Substitutions in an 88-residue minibinder against a Bacillaceae thioredoxin-family protein

The target is a thiol-disulfide isomerase/thioredoxin from Bacillaceae, and the sequence shown may be one domain of it.

Target sequence: MRLREGLPEFSPNLQWLNERVTREQLVGELPILVHFWSVSCHSCKGAMPIMNYWNEKYNGKLNIVSVHMPRTIQDVDVQMIQTISRQLNIQHPICLDHHLEVTKTYQNRFVPSYFLFDKKGLLRHYQSGENGMRMLENKLIRMMDE

Starting binder: MRIYILDEEEYEKKKRELEERLEKGELPGFHVLVLEDDDEIDVYVIIGSADGSPFVIAEVFKKSEEVEERLRRKAEEIIRELREERRR

Here is the predicted structure of the unmutated complex.
Amino acid sequence: MRLREGLPEFSPNLQWLNERVTREQLVGELPILVHFWSVSCHSCKGAMPIMNYWNEKYNGKLNIVSVHMPRTIQDVDVQMIQTISRQLNIQHPICLDHHLEVTKTYQNRFVPSYFLFDKKGLLRHYQSGENGMRMLENKLIRMMDE
Amino acid sequence: MRIYILDEEEYEKKKRELEERLEKGELPGFHVLVLEDDDEIDVYVIIGSADGSPFVIAEVFKKSEEVEERLRRKAEEIIRELREERRR
Repeated sequence: MRLREGLPEFSPNLQWLNERVTREQLVGELPILVHFWSVSCHSCKGAMPIMNYWNEKYNGKLNIVSVHMPRTIQDVDVQMIQTISRQLNIQHPICLDHHLEVTKTYQNRFVPSYFLFDKKGLLRHYQSGENGMRMLENKLIRMMDE
Repeated sequence: MRIYILDEEEYEKKKRELEERLEKGELPGFHVLVLEDDDEIDVYVIIGSADGSPFVIAEVFKKSEEVEERLRRKAEEIIRELREERRR
């Protein structure tokens, strides 16, 4: 996915945990963080408390959506994803990308990954890897103040 | 540090190449790809790691006469953050 591209639509056929959201609901008022993770990814699970913390701290100022990106066929087990999501205390919307449709649209190759869109729904920043969370938060704060 | 200033087709091709090498644990050092637009630039930084952990950052910058200095400062910031996180 290229910088300045618009937030893609979520296919109506996607399965969701916690809450279903649409592009129309996300774009207009707040910046949007689209976060890719997998249940088989140790560093992704280690970073999830940070996502939970930002979801609470920036409530009403930032929209967080997590995309579960399977890395193997074993990762498409909905019951396992639900169990781990509850263990990680995830409260924000989770899209189950079983067929890698969202992954392909974003051209995402790594987890954890973070795609940050401004309130107009334009991609301003993305990063991948277990580190760099301070840099990501600084960018979030600047965009919330725009 | 390797800095590549590329057109759109070359940028996408090089980005895919570097990401594939990173996935294989075969990407040494770090690389910066720059794609210029009218009044903005796209900066993509990919950092090879001995343990195979990916570090990728992409961000939009305003064009300025100081583009190289801004890229250098960004790269130094990324390196410093990675070193601090690894020491834990």

Nothing here was measured in a lab: the structures and the effects on binding are all computational predictions.

Trial 1 takes the starting binder as the reference. Here's my read on E12->R: probably no real difference in affinity. E12 is on the binder's first helix, where it rests against the target's R2. The arginine that replaces it has no lasting contact with the target, which is unsurprising when two positive side chains face each other. Since the predicted ranking hardly moves, E12 probably contributes little on its own; the binder's E8 also pairs with R2. The reference stays as it was.

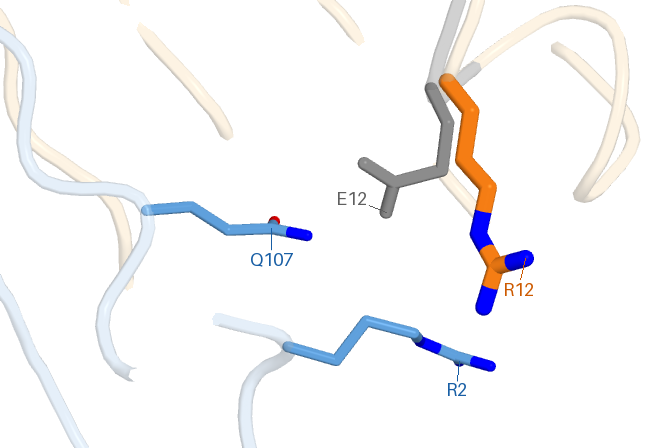
Close-up of E12->R, with the old side chain in gray, the new one in orange and the target's R2 and Q107 in blue. These views use one predicted model apiece and draw its polar contacts as dashes; a bond that most other predictions lack is treated as absent in the text.

Trial 2 moves to the binder's third strand. Introducing D42->Q into the binder decreases its predicted affinity for the target. In the reference, D42 touches the target's L3 and forms a salt bridge with the target's R4. Glutamine keeps the L3 contact but loses the salt bridge, because its side chain carries no charge. That lost pairing is the likeliest reason for the drop. The reference keeps D42.

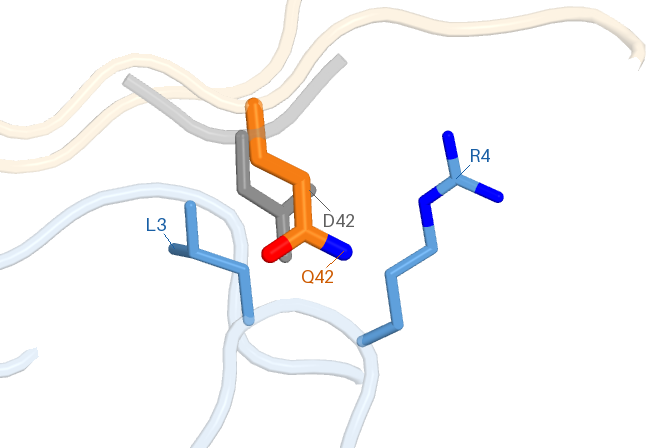
Close-up of D42->Q, with the target's L3 and R4.

Trial 3 is on the fourth strand. With V60->G in place, the binder is predicted to outperform the reference. V60 sits against the target's L3 and R4. Glycine has no side chain to put there, so only loose contacts with L3, R4 and R124 of the target remain. The contacts don't explain this result, since on paper the binder gives up packing and gains nothing obvious in return. The substitution is carried forward, and the reference now has G60.

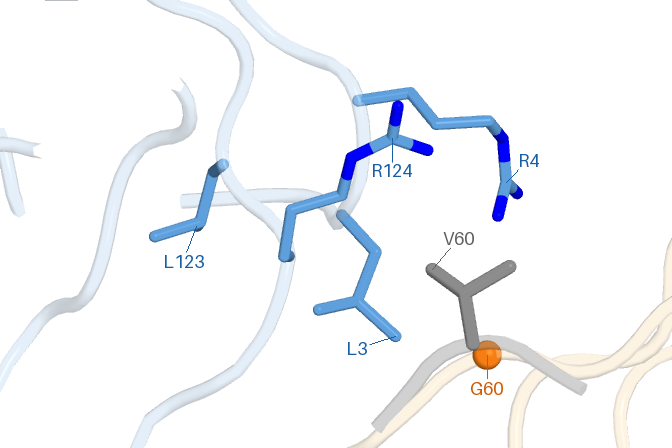
Close-up of V60->G, with the target's L3, R4, L123 and R124.

Trial 4 returns to position 42. Here's my read on D42->L: probably a large loss in affinity. The aspartate's contact with the target's L3 and its salt bridge with the target's R4 both go, and the leucine ends up against the target's Q127 and M135 instead. The whole binder settles differently on the target, and other contacts go too: E19 loses its salt bridge with the target's R109, E23 its contact with R109, and E40 its contact with R4. A plausible reading is that an uncharged, greasy side chain can't stand in for an acid next to R4. Glutamine also lost the charge here and also ranked lower, though by less. The reference keeps D42.

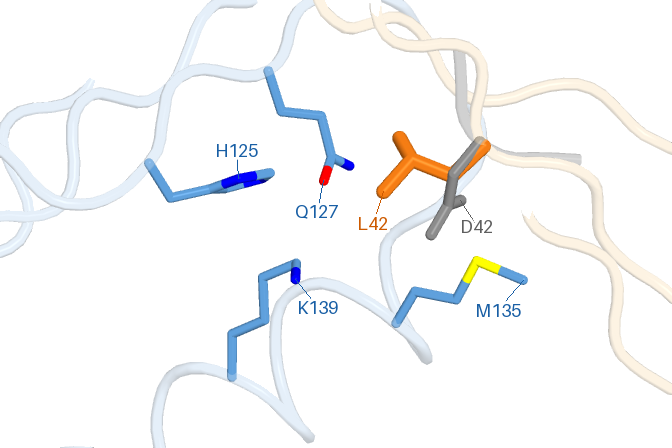
Close-up of D42->L, with the old binder laid onto the new placement and the target's H125, Q127, M135 and K139 shown.

Trial 5 goes back to the first helix. Introducing E23->Y into the binder leaves its predicted affinity for the target unchanged. E23 touches the target's R109 and F110 and forms a salt bridge with R109. Tyrosine keeps the F110 contact and loses everything at R109. One aromatic ring against another is a reasonable trade for a charge pair, which may be why the two come out level. The substitution is not carried forward, so E23 stays.

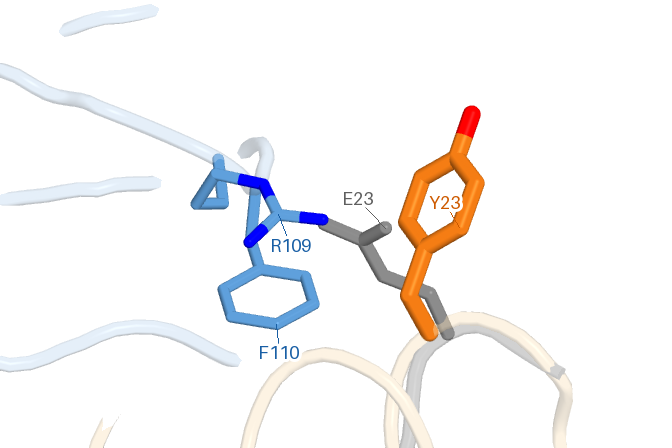
Close-up of E23->Y, with the target's R109 and F110.

Trial 6 tests position 60 again, this time starting from the glycine. With G60->Q in place, the binder is predicted to underperform the reference. The glycine only grazes the target's L3, R4 and R124. Glutamine is much longer, yet it grazes the same three residues plus L123 and holds none of them firmly. The contact list is nearly the same, so it doesn't account for the drop. What can be said is that valine and glutamine, quite different in character, both rank below glycine here, which hints that a side chain of any real size is unwelcome. G60 stays.

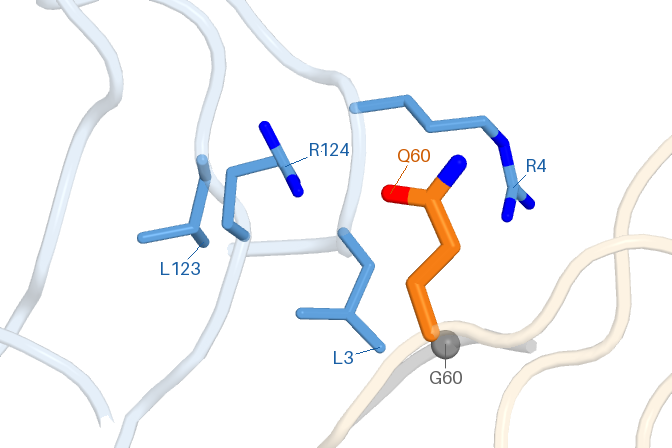
Close-up of G60->Q, with the target's L3, R4, L123 and R124.

Trial 7 is on the binder's second helix. Here's my read on L82->Y: probably no real difference. L82 lies against the target's N131, and so does the tyrosine. The one other change is that the binder's V56 picks up a contact with the target's S128. Both side chains are large enough to cover N131, which fits the level result. The reference keeps L82.

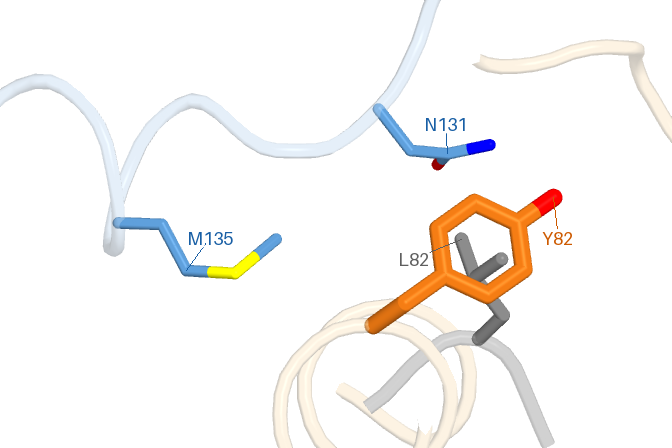
Close-up of L82->Y, with the target's N131 and M135.

Trial 8 is at the start of the fourth strand. Introducing F55->T into the binder decreases its predicted affinity for the target. F55 covers a broad patch of the target: Q127, N131, G132 and M135. Threonine makes only glancing contact with S128 and N131. Around it, P54 and V56 of the binder both gain contact with the target's F110, while E19 loses F110 and I57 loses H125. The likely reason is size, since threonine is too small to cover what the phenylalanine covered. F55 stays.

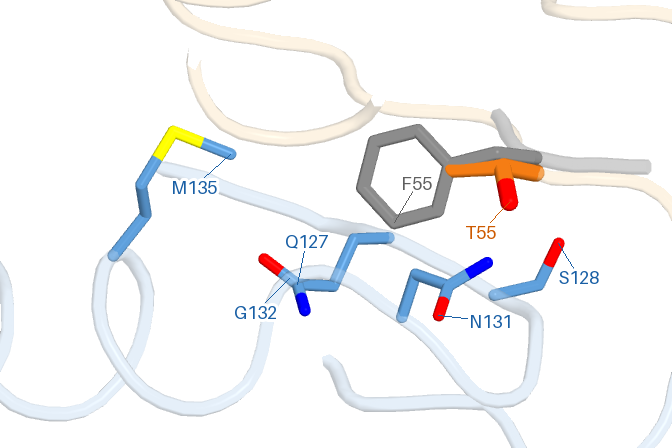
Close-up of F55->T, with the target's Q127, S128, N131, G132 and M135.

Trial 9 stays at position 55 with a greasier replacement. With F55->I in place, the binder is predicted to underperform the reference. Isoleucine is nonpolar like phenylalanine, but here it does no more than graze the target's S128, and all four of the phenylalanine's contacts are gone. P54 and V56 again gain contact with the target's F110, while E23 loses R109 and I57 loses H125. Being hydrophobic doesn't seem to be enough; the reach of the aromatic ring probably matters as well. The reference keeps F55.

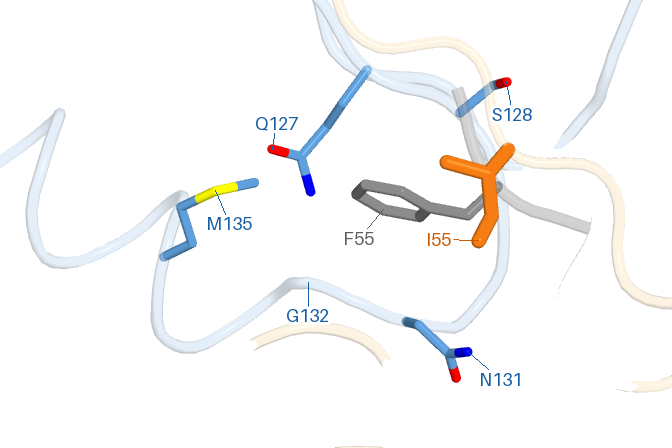
Close-up of F55->I, with the target's Q127, S128, N131, G132 and M135.

Trial 10 moves three residues along the same strand. Here's my read on A58->M: probably a gain in affinity. A58 touches the target's Y126, and its backbone hydrogen-bonds with the backbone of Y126. Methionine keeps both of those interactions and adds contact with the target's L3. Nearby, the binder's V56 gains contact with Y126 while Y44 loses it. A longer nonpolar side chain that reaches L3 is the simplest explanation. The substitution is carried forward, so the reference now has M58 and G60.

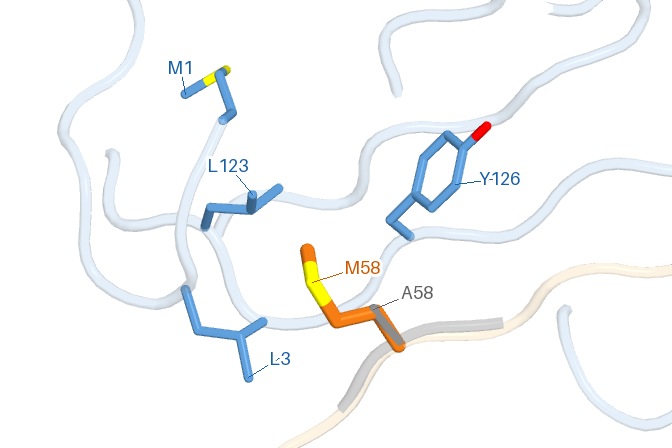
Close-up of A58->M, with the target's M1, L3, L123 and Y126.

Trial 11 is on the first helix. Introducing R16->D into the binder leaves its predicted affinity for the target unchanged. R16 has only a passing contact with the target's R109, as expected of two positive charges. Aspartate forms a salt bridge with R109, and the binder's backbone at position 16 hydrogen-bonds to it as well. Elsewhere, L82 gains contact with the target's M135 and E59 loses its salt bridge with the target's K139. On paper that looks like an improvement at R109, but the binder's E19 and E23 already supply negative charge there, so a third acid may add little. R16 stays.

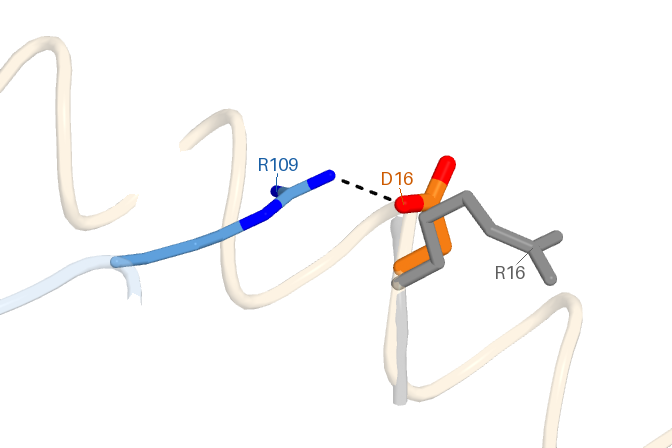
Close-up of R16->D, with the target's R109.

Trial 12 is at position 59, between the two residues already changed. With E59->Y in place, the binder is predicted to outperform the reference. E59 touches and hydrogen-bonds to the target's H125 and forms a salt bridge with the target's K139. Tyrosine gives all of that up for light contact with L3 and H125. As with V60->G, the contacts don't explain the gain. They do suggest that the charge pair with K139 is worth little, which fits the previous trial, where it disappeared without any predicted cost. The substitution is carried forward, and the reference now has M58, Y59 and G60.

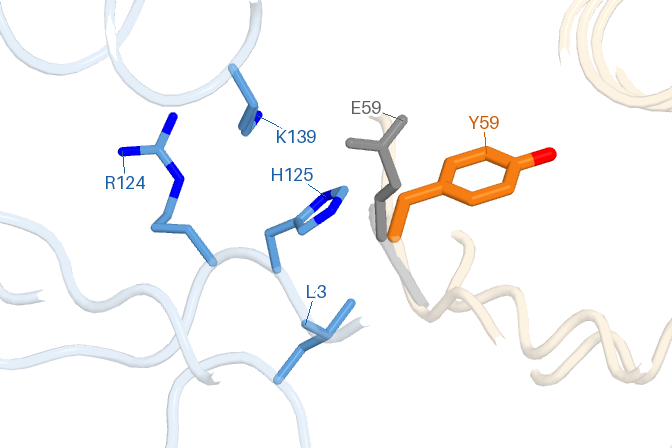
Close-up of E59->Y, with the target's L3, R124, H125 and K139.

Trial 13 is near the end of the second helix. Here's my read on E85->S: probably no real difference. E85 touches the target's N131 and G132, and its side chain hydrogen-bonds to the backbone of G132. Serine keeps only the N131 contact. The surroundings rearrange: E77 gains contact with the target's M135, E81 gains contact with G132 and a side-chain hydrogen bond to the backbone of R134, and F55 loses G132 and M135. The new interactions of E81 may make up for what is lost. The reference keeps E85.

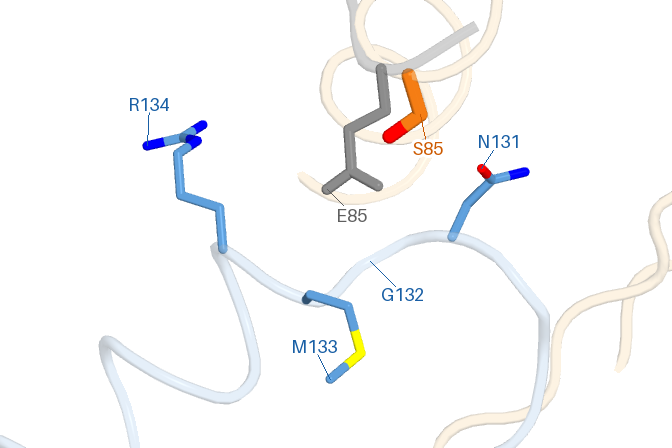
Close-up of E85->S, with the target's N131, G132, M133 and R134.

Trial 14 puts the original residue back at position 58. Introducing M58->A into the binder decreases its predicted affinity for the target, and by a large margin. Alanine keeps the backbone hydrogen bond with the target's Y126 and some contact with that residue, but loses L3. Y44 regains contact with Y126 and L82 gains M135, while D37 loses its salt bridge with the target's R4 and V56 loses Y126. The shorter side chain no longer reaching L3 is the likely core of it, in line with the gain seen when methionine went in. M58 stays.

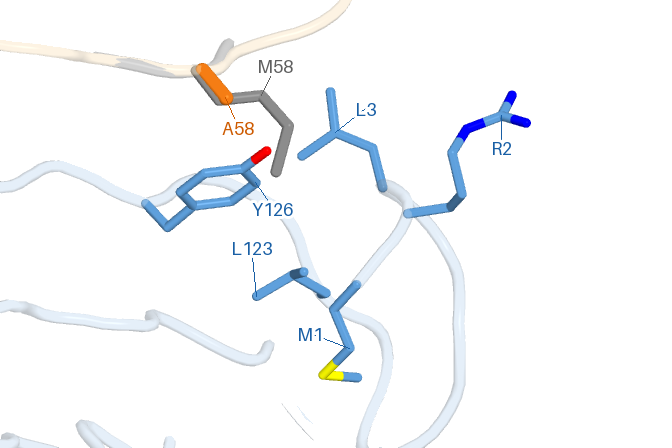
Close-up of M58->A, with the target's M1, R2, L3, L123 and Y126.

Trial 15 repeats an earlier substitution, now with Y59 in the background. With R16->D in place, the binder is predicted to match the reference. The local picture is the same as before: a loose contact with the target's R109 becomes a salt bridge plus a hydrogen bond from the binder's backbone. This time the change elsewhere is that V56 loses contact with the target's F110. The same reading holds, that R109 already has enough acidic partners. R16 stays.

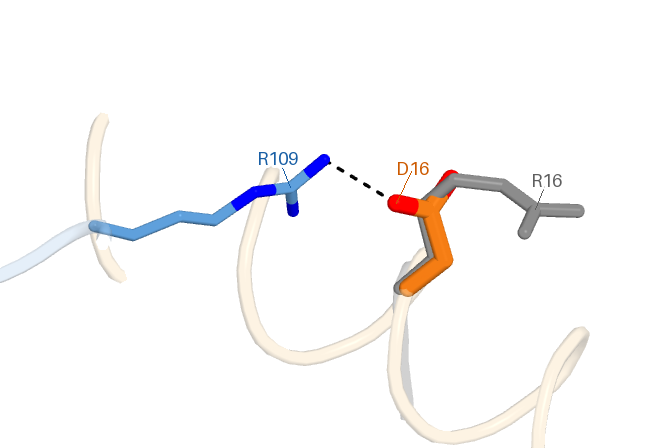
Close-up of R16->D in the newer background, with the target's R109.

Trial 16 is at the far end of the second helix. Here's my read on R86->G: probably no real difference. R86 only skims the target's N131, and glycine has no lasting contact with the target at all. Removing a side chain that was doing so little would be expected to cost little. The reference keeps R86.

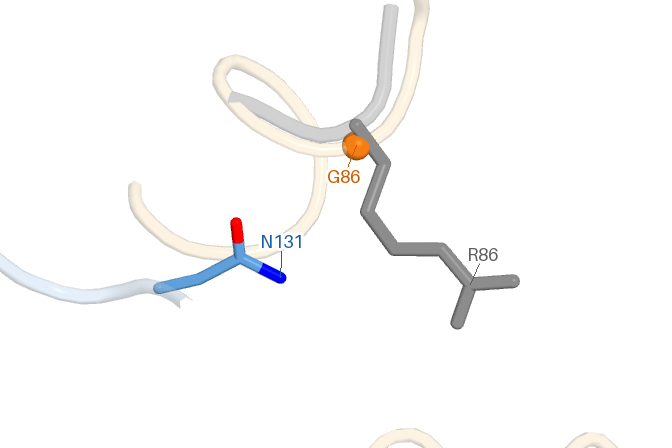
Close-up of R86->G, with the target's N131.

Trial 17 is two residues earlier on that helix. Introducing E84->D into the binder leaves its predicted affinity for the target unchanged. E84 forms a salt bridge with the target's R134. Aspartate has the same charge on a shorter side chain, and here it makes no lasting contact. The level result suggests that this salt bridge isn't carrying much, perhaps because the binder's E81 also offers R134 a negative charge. E84 stays.

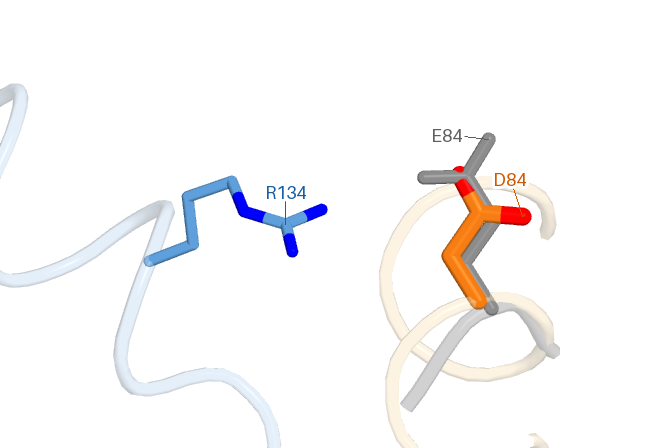
Close-up of E84->D, with the target's R134.

Trial 18 comes back to position 55. With F55->D in place, the binder is predicted to underperform the reference by a wide margin. Aspartate isn't idle: its side chain hydrogen-bonds to the backbone of the target's E130 and N131 and to the N131 side of the loop generally, and it touches N131. But the phenylalanine's contacts with Q127, G132 and M135 are gone. Y44 gains Y126, V56 gains S128 and I57 gains M135, while V56 loses F110, I57 loses H125 and E84 loses its salt bridge with R134. A small charged side chain probably can't replace a large aromatic one here, even with new hydrogen bonds. F55 stays.

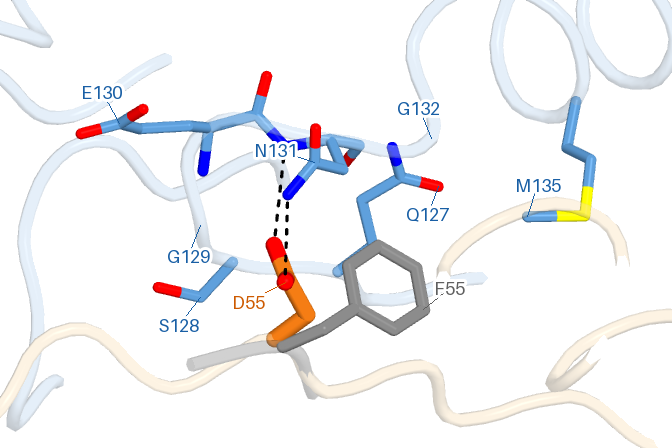
Close-up of F55->D, with the target's Q127, S128, G129, E130, N131, G132 and M135.

The overall best is therefore the reference that has stood since E59->Y. It differs from the starting binder by A58->M, E59->Y and V60->G, and it is predicted to be far better than that start.

Final binder: MRIYILDEEEYEKKKRELEERLEKGELPGFHVLVLEDDDEIDVYVIIGSADGSPFVIMYGFKKSEEVEERLRRKAEEIIRELREERRR

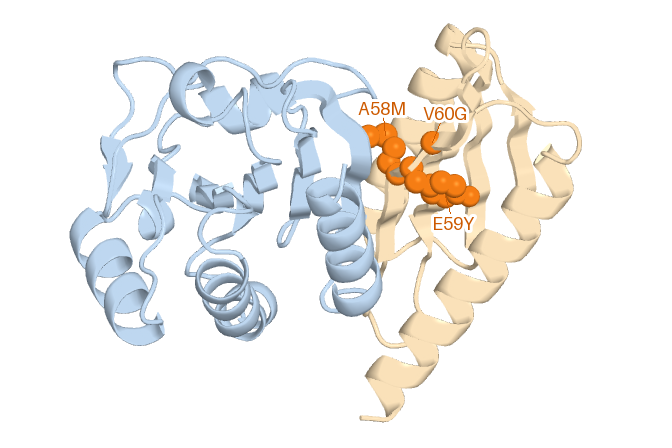
The whole final complex, with the target in pale blue, the binder in pale orange and the side chains that differ from the start as orange spheres.

So what does this target seem to want from a binder? The predictions favor a fourth strand that lies along the target's strand from L123 to S128, held by backbone hydrogen bonds from V56 to S128 and from M58 to Y126. Position 55 wants a large aromatic: phenylalanine ranks above threonine, isoleucine and aspartate, with aspartate faring worst. Position 58 wants a long nonpolar side chain that reaches L3 and Y126, and that one was tested in both directions. Position 60 favors glycine over valine or glutamine, and position 59 favors tyrosine over glutamate, though the contacts explain neither preference.

The other theme is charge. The target shows R2, R4, R109 and R134 to the binder, so acids facing them make sense, but they don't all count equally. D42, opposite R4, is the one to protect: losing its charge costs predicted affinity with glutamine and costs much more with leucine. Around R109 and R134 the binder already has several acids, and changing E23 or E84, or adding one at position 16, makes no predicted difference. Positions 12, 82, 85 and 86 also tolerated the one substitution each was given. All of these were tried one at a time, so changing several together could still cost something.

What to avoid, on these predictions, is a small or charged residue at 55, a short one at 58, a bulkier side chain at 60, and anything uncharged at 42. Whether the final binder really binds is still unknown.